# Tuning a nanobody against a sialate O-acetylesterase domain-containing protein

The nanobody covers a patch of its target, a sialate O-acetylesterase domain-containing protein, where a β-strand lies among several helices. The strand offers backbone hydrogen bonds, while the helices and nearby loops present a mix of nonpolar, polar and charged side chains.

Target sequence: MAGFLWWQGDKDRYNAAHSAMYGKNLVQLFKALRKEFNAPKAKMVVATLGQTDKDEATGNEKMIIDGMFAFGKAYPGEAAVVYTHPLSMGSSSNAHYGGNAKTYMNVGLGMGAAMVELLKGAK

Starting nanobody: QVQLVESGGGVVQPGRSLRLSCAASGFTFSSASMGWYRQAPGKQRELVANIFSEGGSPNYADSVKGRFTISRDNSKNTMYLQMNSLKPEDTAVYYCAKIAQIIYRDQKDYWGQGTQVTVSS

Residues are numbered sequentially along each chain, without an antibody scheme. All structures and binding effects here are computed, and none is measured.

At the start, the binder's CDR3 pairs with the target strand at Val81 and Tyr83, CDR2 lies against target Leu87, Lys102 and Asn106, and framework Leu47 rests on target Pro86 and Met89. Each step edits the baseline, the best nanobody so far, and is compared with it.

## 1. Ile103→Tyr

Ile103→Tyr in CDR3 is predicted to impair binding. The isoleucine sits against target Phe69 and Val81 and shares a backbone hydrogen bond with Val81. The variant cannot be placed reliably, so it is only an inference that the ring is too bulky here. Ile103 stays.

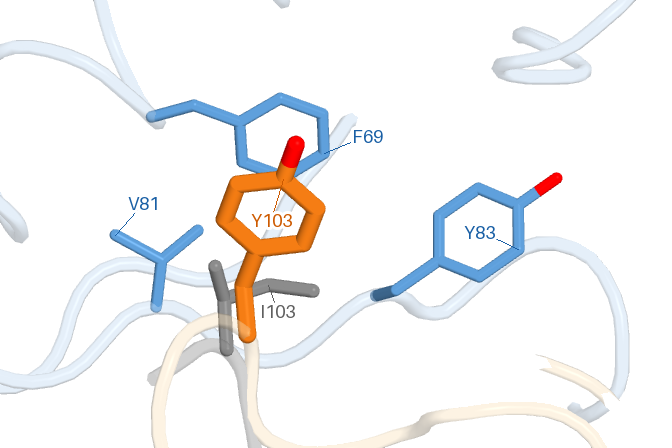
Ile103→Tyr beside target Phe69, Val81 and Tyr83, with the old side chain gray, the new one orange and target residues blue. Here and below, any dashes link polar atoms that lie close in one sampled model; the text counts only contacts that most of the models share.

## 2. Gln101→Val

Gln101→Val in CDR3 is predicted to stabilize the complex greatly. Both residues make a backbone hydrogen bond with target Tyr83 and touch target Leu87. Valine, being nonpolar and β-branched, probably suits both the neighboring leucine and the extended backbone better.

CDR2 adjusts too: binder Phe52 trades target Asn106 for Leu109 and Gly110, and binder Pro58 loses its hydrogen bond to target Lys102. Val101 enters the baseline.

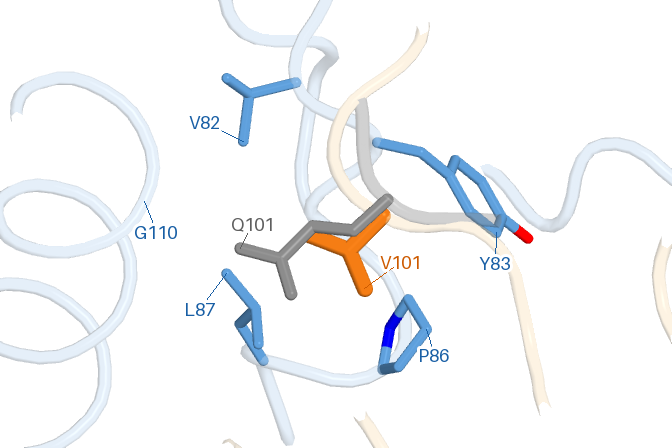
Gln101→Val among target Val82, Tyr83, Pro86, Leu87 and Gly110.

## 3. Val101→Phe

Val101→Phe is computed to be strongly unfavorable. Valine fits against target Leu87 while its backbone pairs with target Tyr83, whereas the variant has no dependable pose. A large ring may not fit where the two backbones run so close. Val101 is kept.

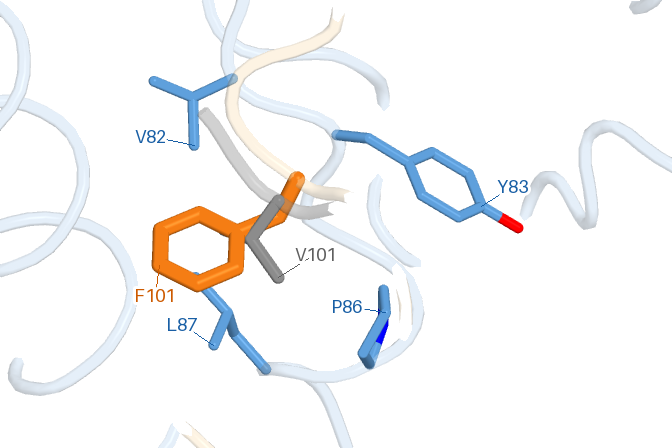
Val101→Phe beside target Val82, Tyr83, Pro86 and Leu87.

## 4. Tyr104→Asn

With Tyr104→Asn in CDR3, the modelled interface deteriorates. In the current baseline, the tyrosine lies across target Ala80, Glu117 and Leu118. Asparagine keeps Ala80 and hydrogen-bonds to the backbone of target Ala79, but loses both helix residues. Binder Arg105 gains a salt bridge to target Glu117, yet the new polar contacts apparently do not repay the lost packing. Tyr104 stays.

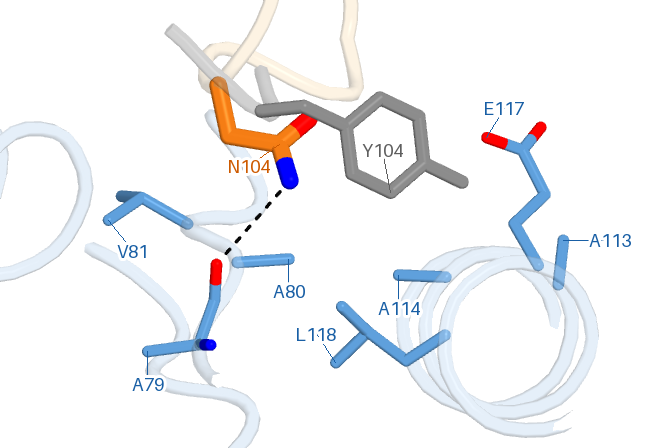
Tyr104→Asn with target Ala79, Ala80, Glu117 and Leu118.

## 5. Tyr104→Thr

Tyr104→Thr is predicted to be deleterious. Threonine settles against target Gly72, Ala80 and Val81, giving up the tyrosine's contacts with Glu117 and Leu118. Binder Arg105 again pairs with target Glu117 without rescuing the design. A short polar side chain seems unable to span strand and helix, and the edit is dropped.

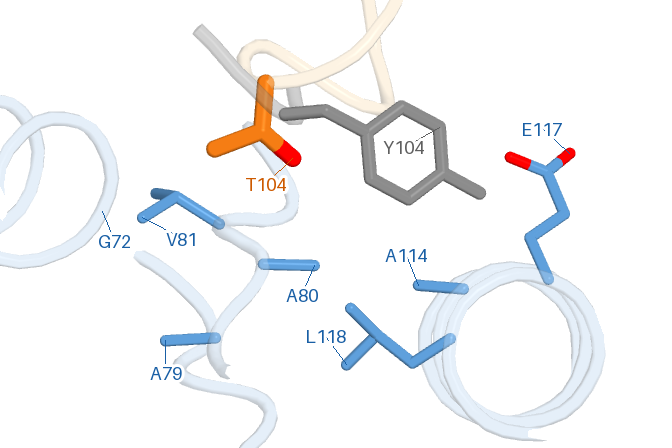
Tyr104→Thr with target Gly72, Ala80, Val81, Glu117 and Leu118.

## 6. Tyr104→Ile

Tyr104→Ile is predicted to be neutral. Isoleucine loses target Leu118 but still touches both Ala80 and Glu117. Together with the previous two steps, this suggests that the position needs nonpolar bulk, though not necessarily a ring. With no clear gain, the baseline keeps tyrosine.

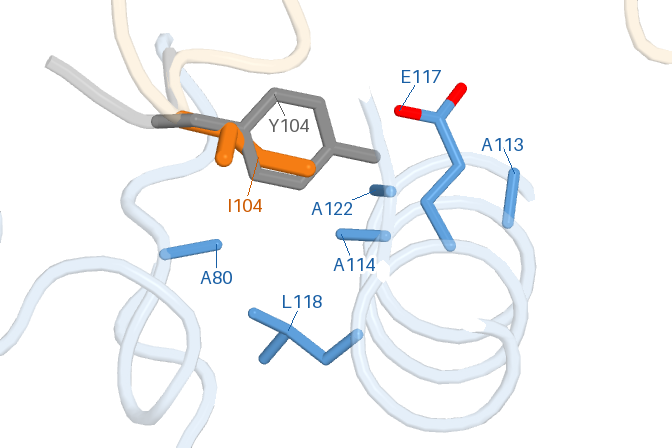
Tyr104→Ile with target Ala80, Ala114, Glu117 and Leu118.

## 7. Ile103→Tyr + Asp109→Trp

The CDR3 pair Ile103→Tyr + Asp109→Trp is predicted to destabilize the complex severely. In the baseline, Ile103 contacts target Phe69, and Asp109 forms a salt bridge with target Lys54, although it also lies near the like-charged target Asp55.

The variant's geometry is too uncertain to interpret. Tyr103 is already unfavorable alone, and replacing a salt bridge with a bulky indole plausibly adds to the cost. Neither edit is kept.

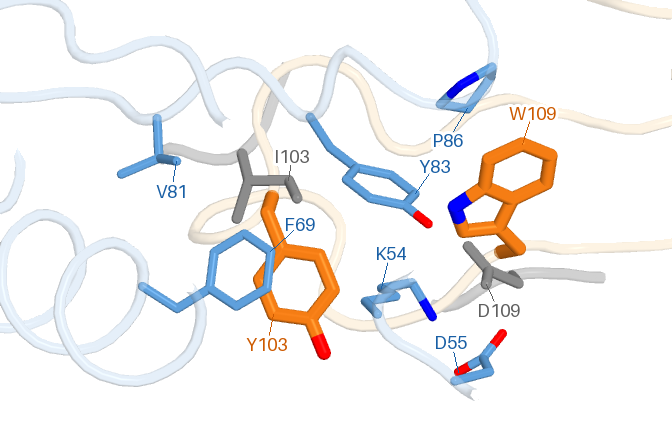
Ile103→Tyr + Asp109→Trp with target Lys54, Asp55, Phe69 and Val81.

## 8. Ala100→Leu + Arg105→Tyr

Ala100→Leu + Arg105→Tyr, both in CDR3, is predicted to impair binding greatly. Ala100 only grazes target Tyr83, and Arg105 just brushes target Lys73 and Pro76. These faint contacts do not explain so large a loss, and no trustworthy pose emerges for the variant. Neither edit can be blamed alone, and both are discarded.

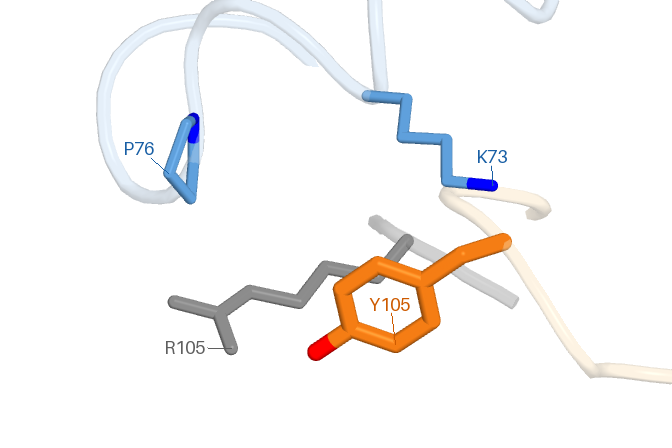
Arg105→Tyr near target Lys73 and Pro76.

## 9. Gly56→Ile

Gly56→Ile in CDR2 is computed to be highly unfavorable. The glycine makes only glancing contact with target Asn106 and Leu109, and the variant's placement is unresolved. Glycine may permit a turn or a close approach that a branched side chain prevents. It remains in the baseline.

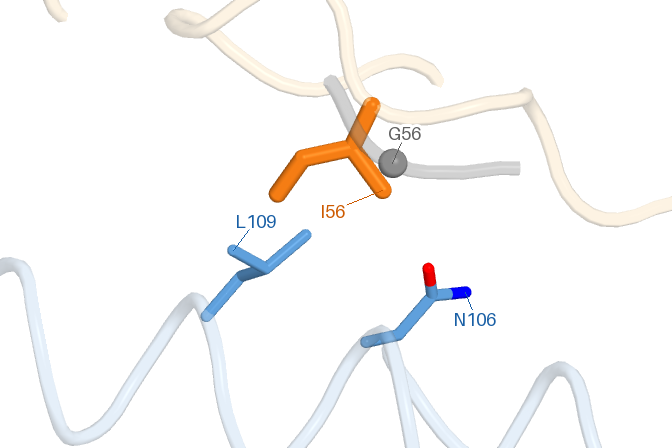
Gly56→Ile near target Asn106 and Leu109.

## 10. Ile102→Leu + Arg105→Val

The modelled interface deteriorates with Ile102→Leu + Arg105→Val in CDR3. Isoleucine covers target Ala113 and Ala114, whereas leucine reaches only Ala114, and Val105 makes no lasting contact. Binder Phe52 also loses target Gly110, although binder Pro58 and Asn59 gain contacts with target Lys102. Thinner coverage of the helix could be responsible, but the two edits cannot be separated. Neither is carried forward.

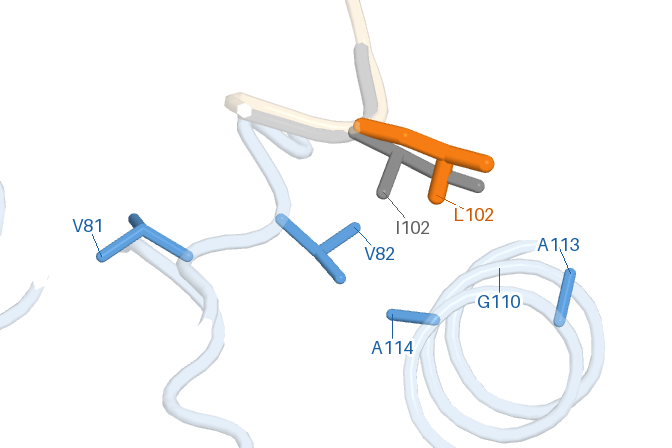
Ile102→Leu beside target Gly110, Ala113 and Ala114.

## 11. Ser57→Asp + Arg105→Phe

Ser57→Asp in CDR2 + Arg105→Phe in CDR3 is predicted to destabilize the complex. Serine rests against target Lys102 and has a backbone hydrogen bond to target Asn106. Aspartate adds a salt bridge to that lysine but loses the hydrogen bond. Phenylalanine, like the arginine, only skims target Lys73 and Pro76.

The salt bridge may not cover the cost of the lost bond and of stripping water from a charge, though Phe105 could also be at fault. The baseline is unchanged.

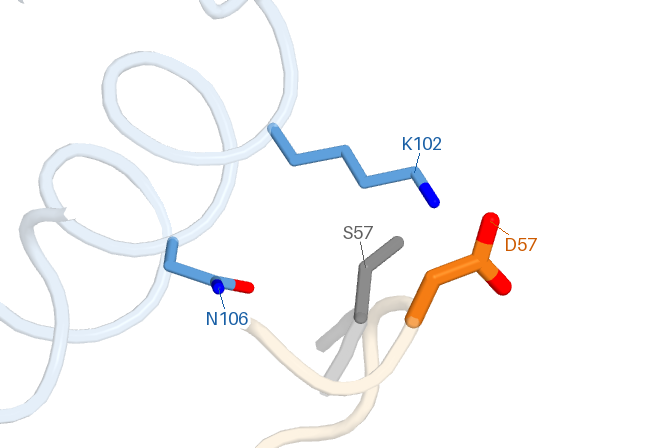
Ser57→Asp beside target Lys102 and Asn106.

## 12. Val101→Asn

Val101→Asn is predicted to be strongly deleterious. No reliable model shows what becomes of the valine's contacts with target Tyr83 and Leu87. Asparagine is close to valine in size, so its polarity and weaker preference for strands are the likelier causes. Val101 stays.

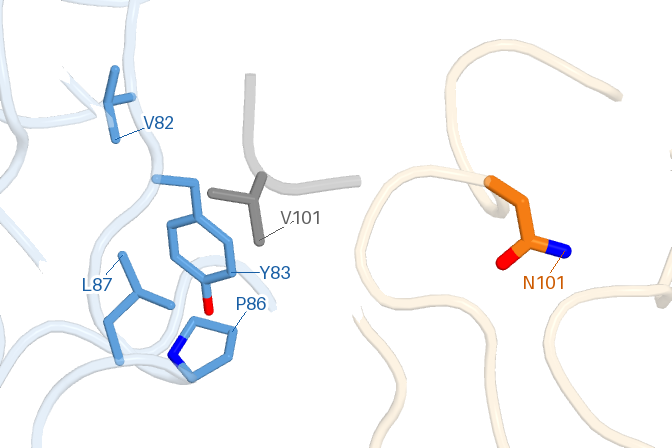
Val101→Asn, laid onto the earlier design's pose, with target Val82, Tyr83, Pro86 and Leu87.

## 13. Gly55→Leu

Gly55→Leu in CDR2 is computed to be probably unfavorable. Glycine hardly reaches target Leu109, while leucine lies against it, so the contacts do not explain a loss. The loop may depend on glycine's backbone freedom. Gly55 is retained.

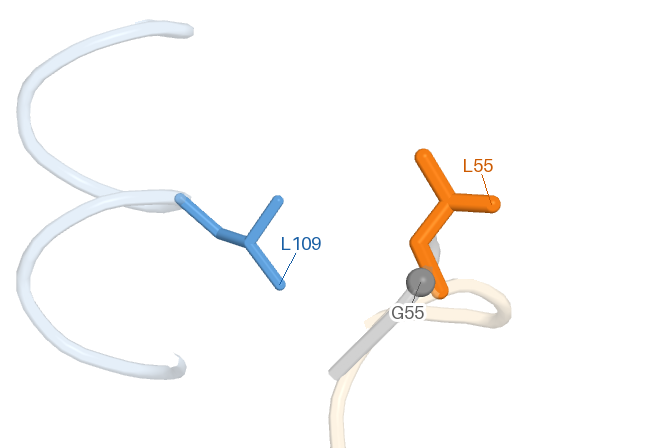
Gly55→Leu next to target Leu109.

## 14. Val101→Ile

Val101→Ile is predicted to improve binding. Isoleucine preserves the backbone hydrogen bond to target Tyr83 and the contact with Leu87, and also reaches target Pro86. Its extra carbon seems to fill a little more space while keeping the β-branched shape. Ile101 joins the baseline.

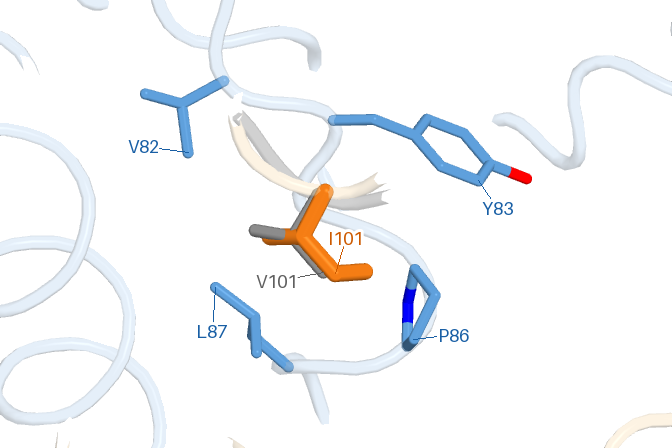
Val101→Ile among target Val82, Tyr83, Pro86 and Leu87.

## 15. Glu54→Phe + Ile101→Val

With Glu54→Phe in CDR2 + Ile101→Val in CDR3, the modelled interface improves. Glutamate touches only target Ala113, whereas phenylalanine spreads across target Leu87, Asn106, Leu109, Gly110 and Ala113. The small glycine and alanine probably leave a shallow nonpolar shelf that suits a flat ring. Val101 keeps the isoleucine's contacts with target Tyr83, Pro86 and Leu87, while binder Gln44 loses its hold on target Glu56.

Both edits are kept. This design differs from that of step 2 only by Phe54 and ranks above it, so the phenylalanine earns credit. Nothing here shows that the return to valine helps.

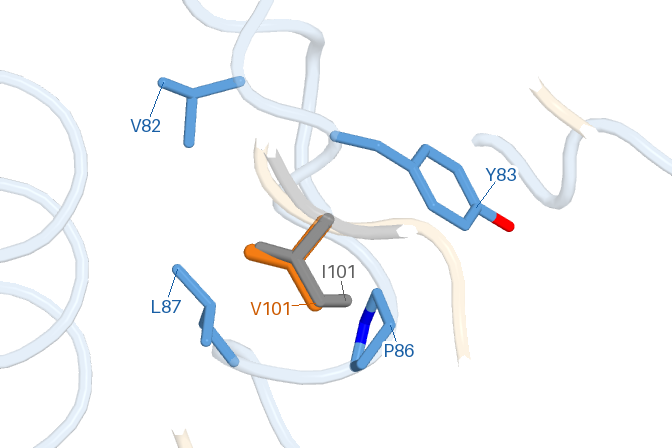
Ile101→Val among target Val82, Tyr83, Pro86 and Leu87.

## The resulting design

The best design overall comes from step 15: QVQLVESGGGVVQPGRSLRLSCAASGFTFSSASMGWYRQAPGKQRELVANIFSFGGSPNYADSVKGRFTISRDNSKNTMYLQMNSLKPEDTAVYYCAKIAVIIYRDQKDYWGQGTQVTVSS

It carries Glu54→Phe + Gln101→Val relative to the start and is predicted to bind far better, with a confidently modelled interface.

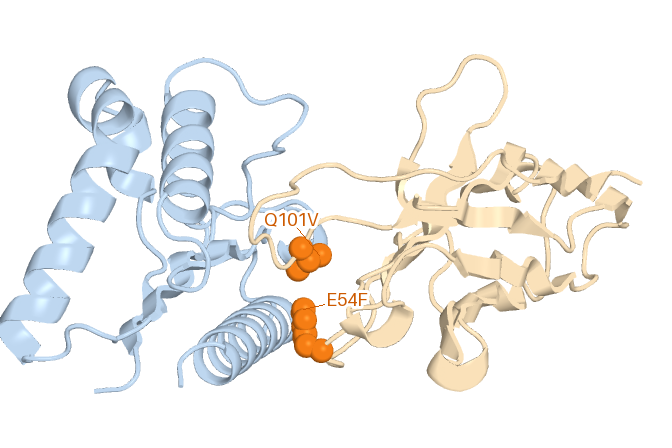
The whole final complex, with the target pale blue, the binder pale orange and the side chains from Glu54→Phe + Gln101→Val as orange spheres.

## What this target wants from a binder

The predictions favor a CDR3 whose backbone pairs with target Tyr83 and Val81 through binder positions 101 and 103. Position 101 does best with a nonpolar, β-branched valine or isoleucine, and much worse with glutamine, asparagine or phenylalanine. Position 103 prefers isoleucine to tyrosine. Position 104 takes tyrosine or isoleucine, but short polar residues fare worse.

In CDR2, the predictions favor phenylalanine at 54, over the target helix around Gly110, with glycine kept at 56 and probably at 55. Binder Ser57, Ala100, Ile102, Arg105 and Asp109 are reasonable to retain, although they are tested only in paired edits.

The changes to avoid appear to be rings at the strand-pairing positions, bulk in place of the CDR2 glycines, and polar contacts gained at the expense of nonpolar packing.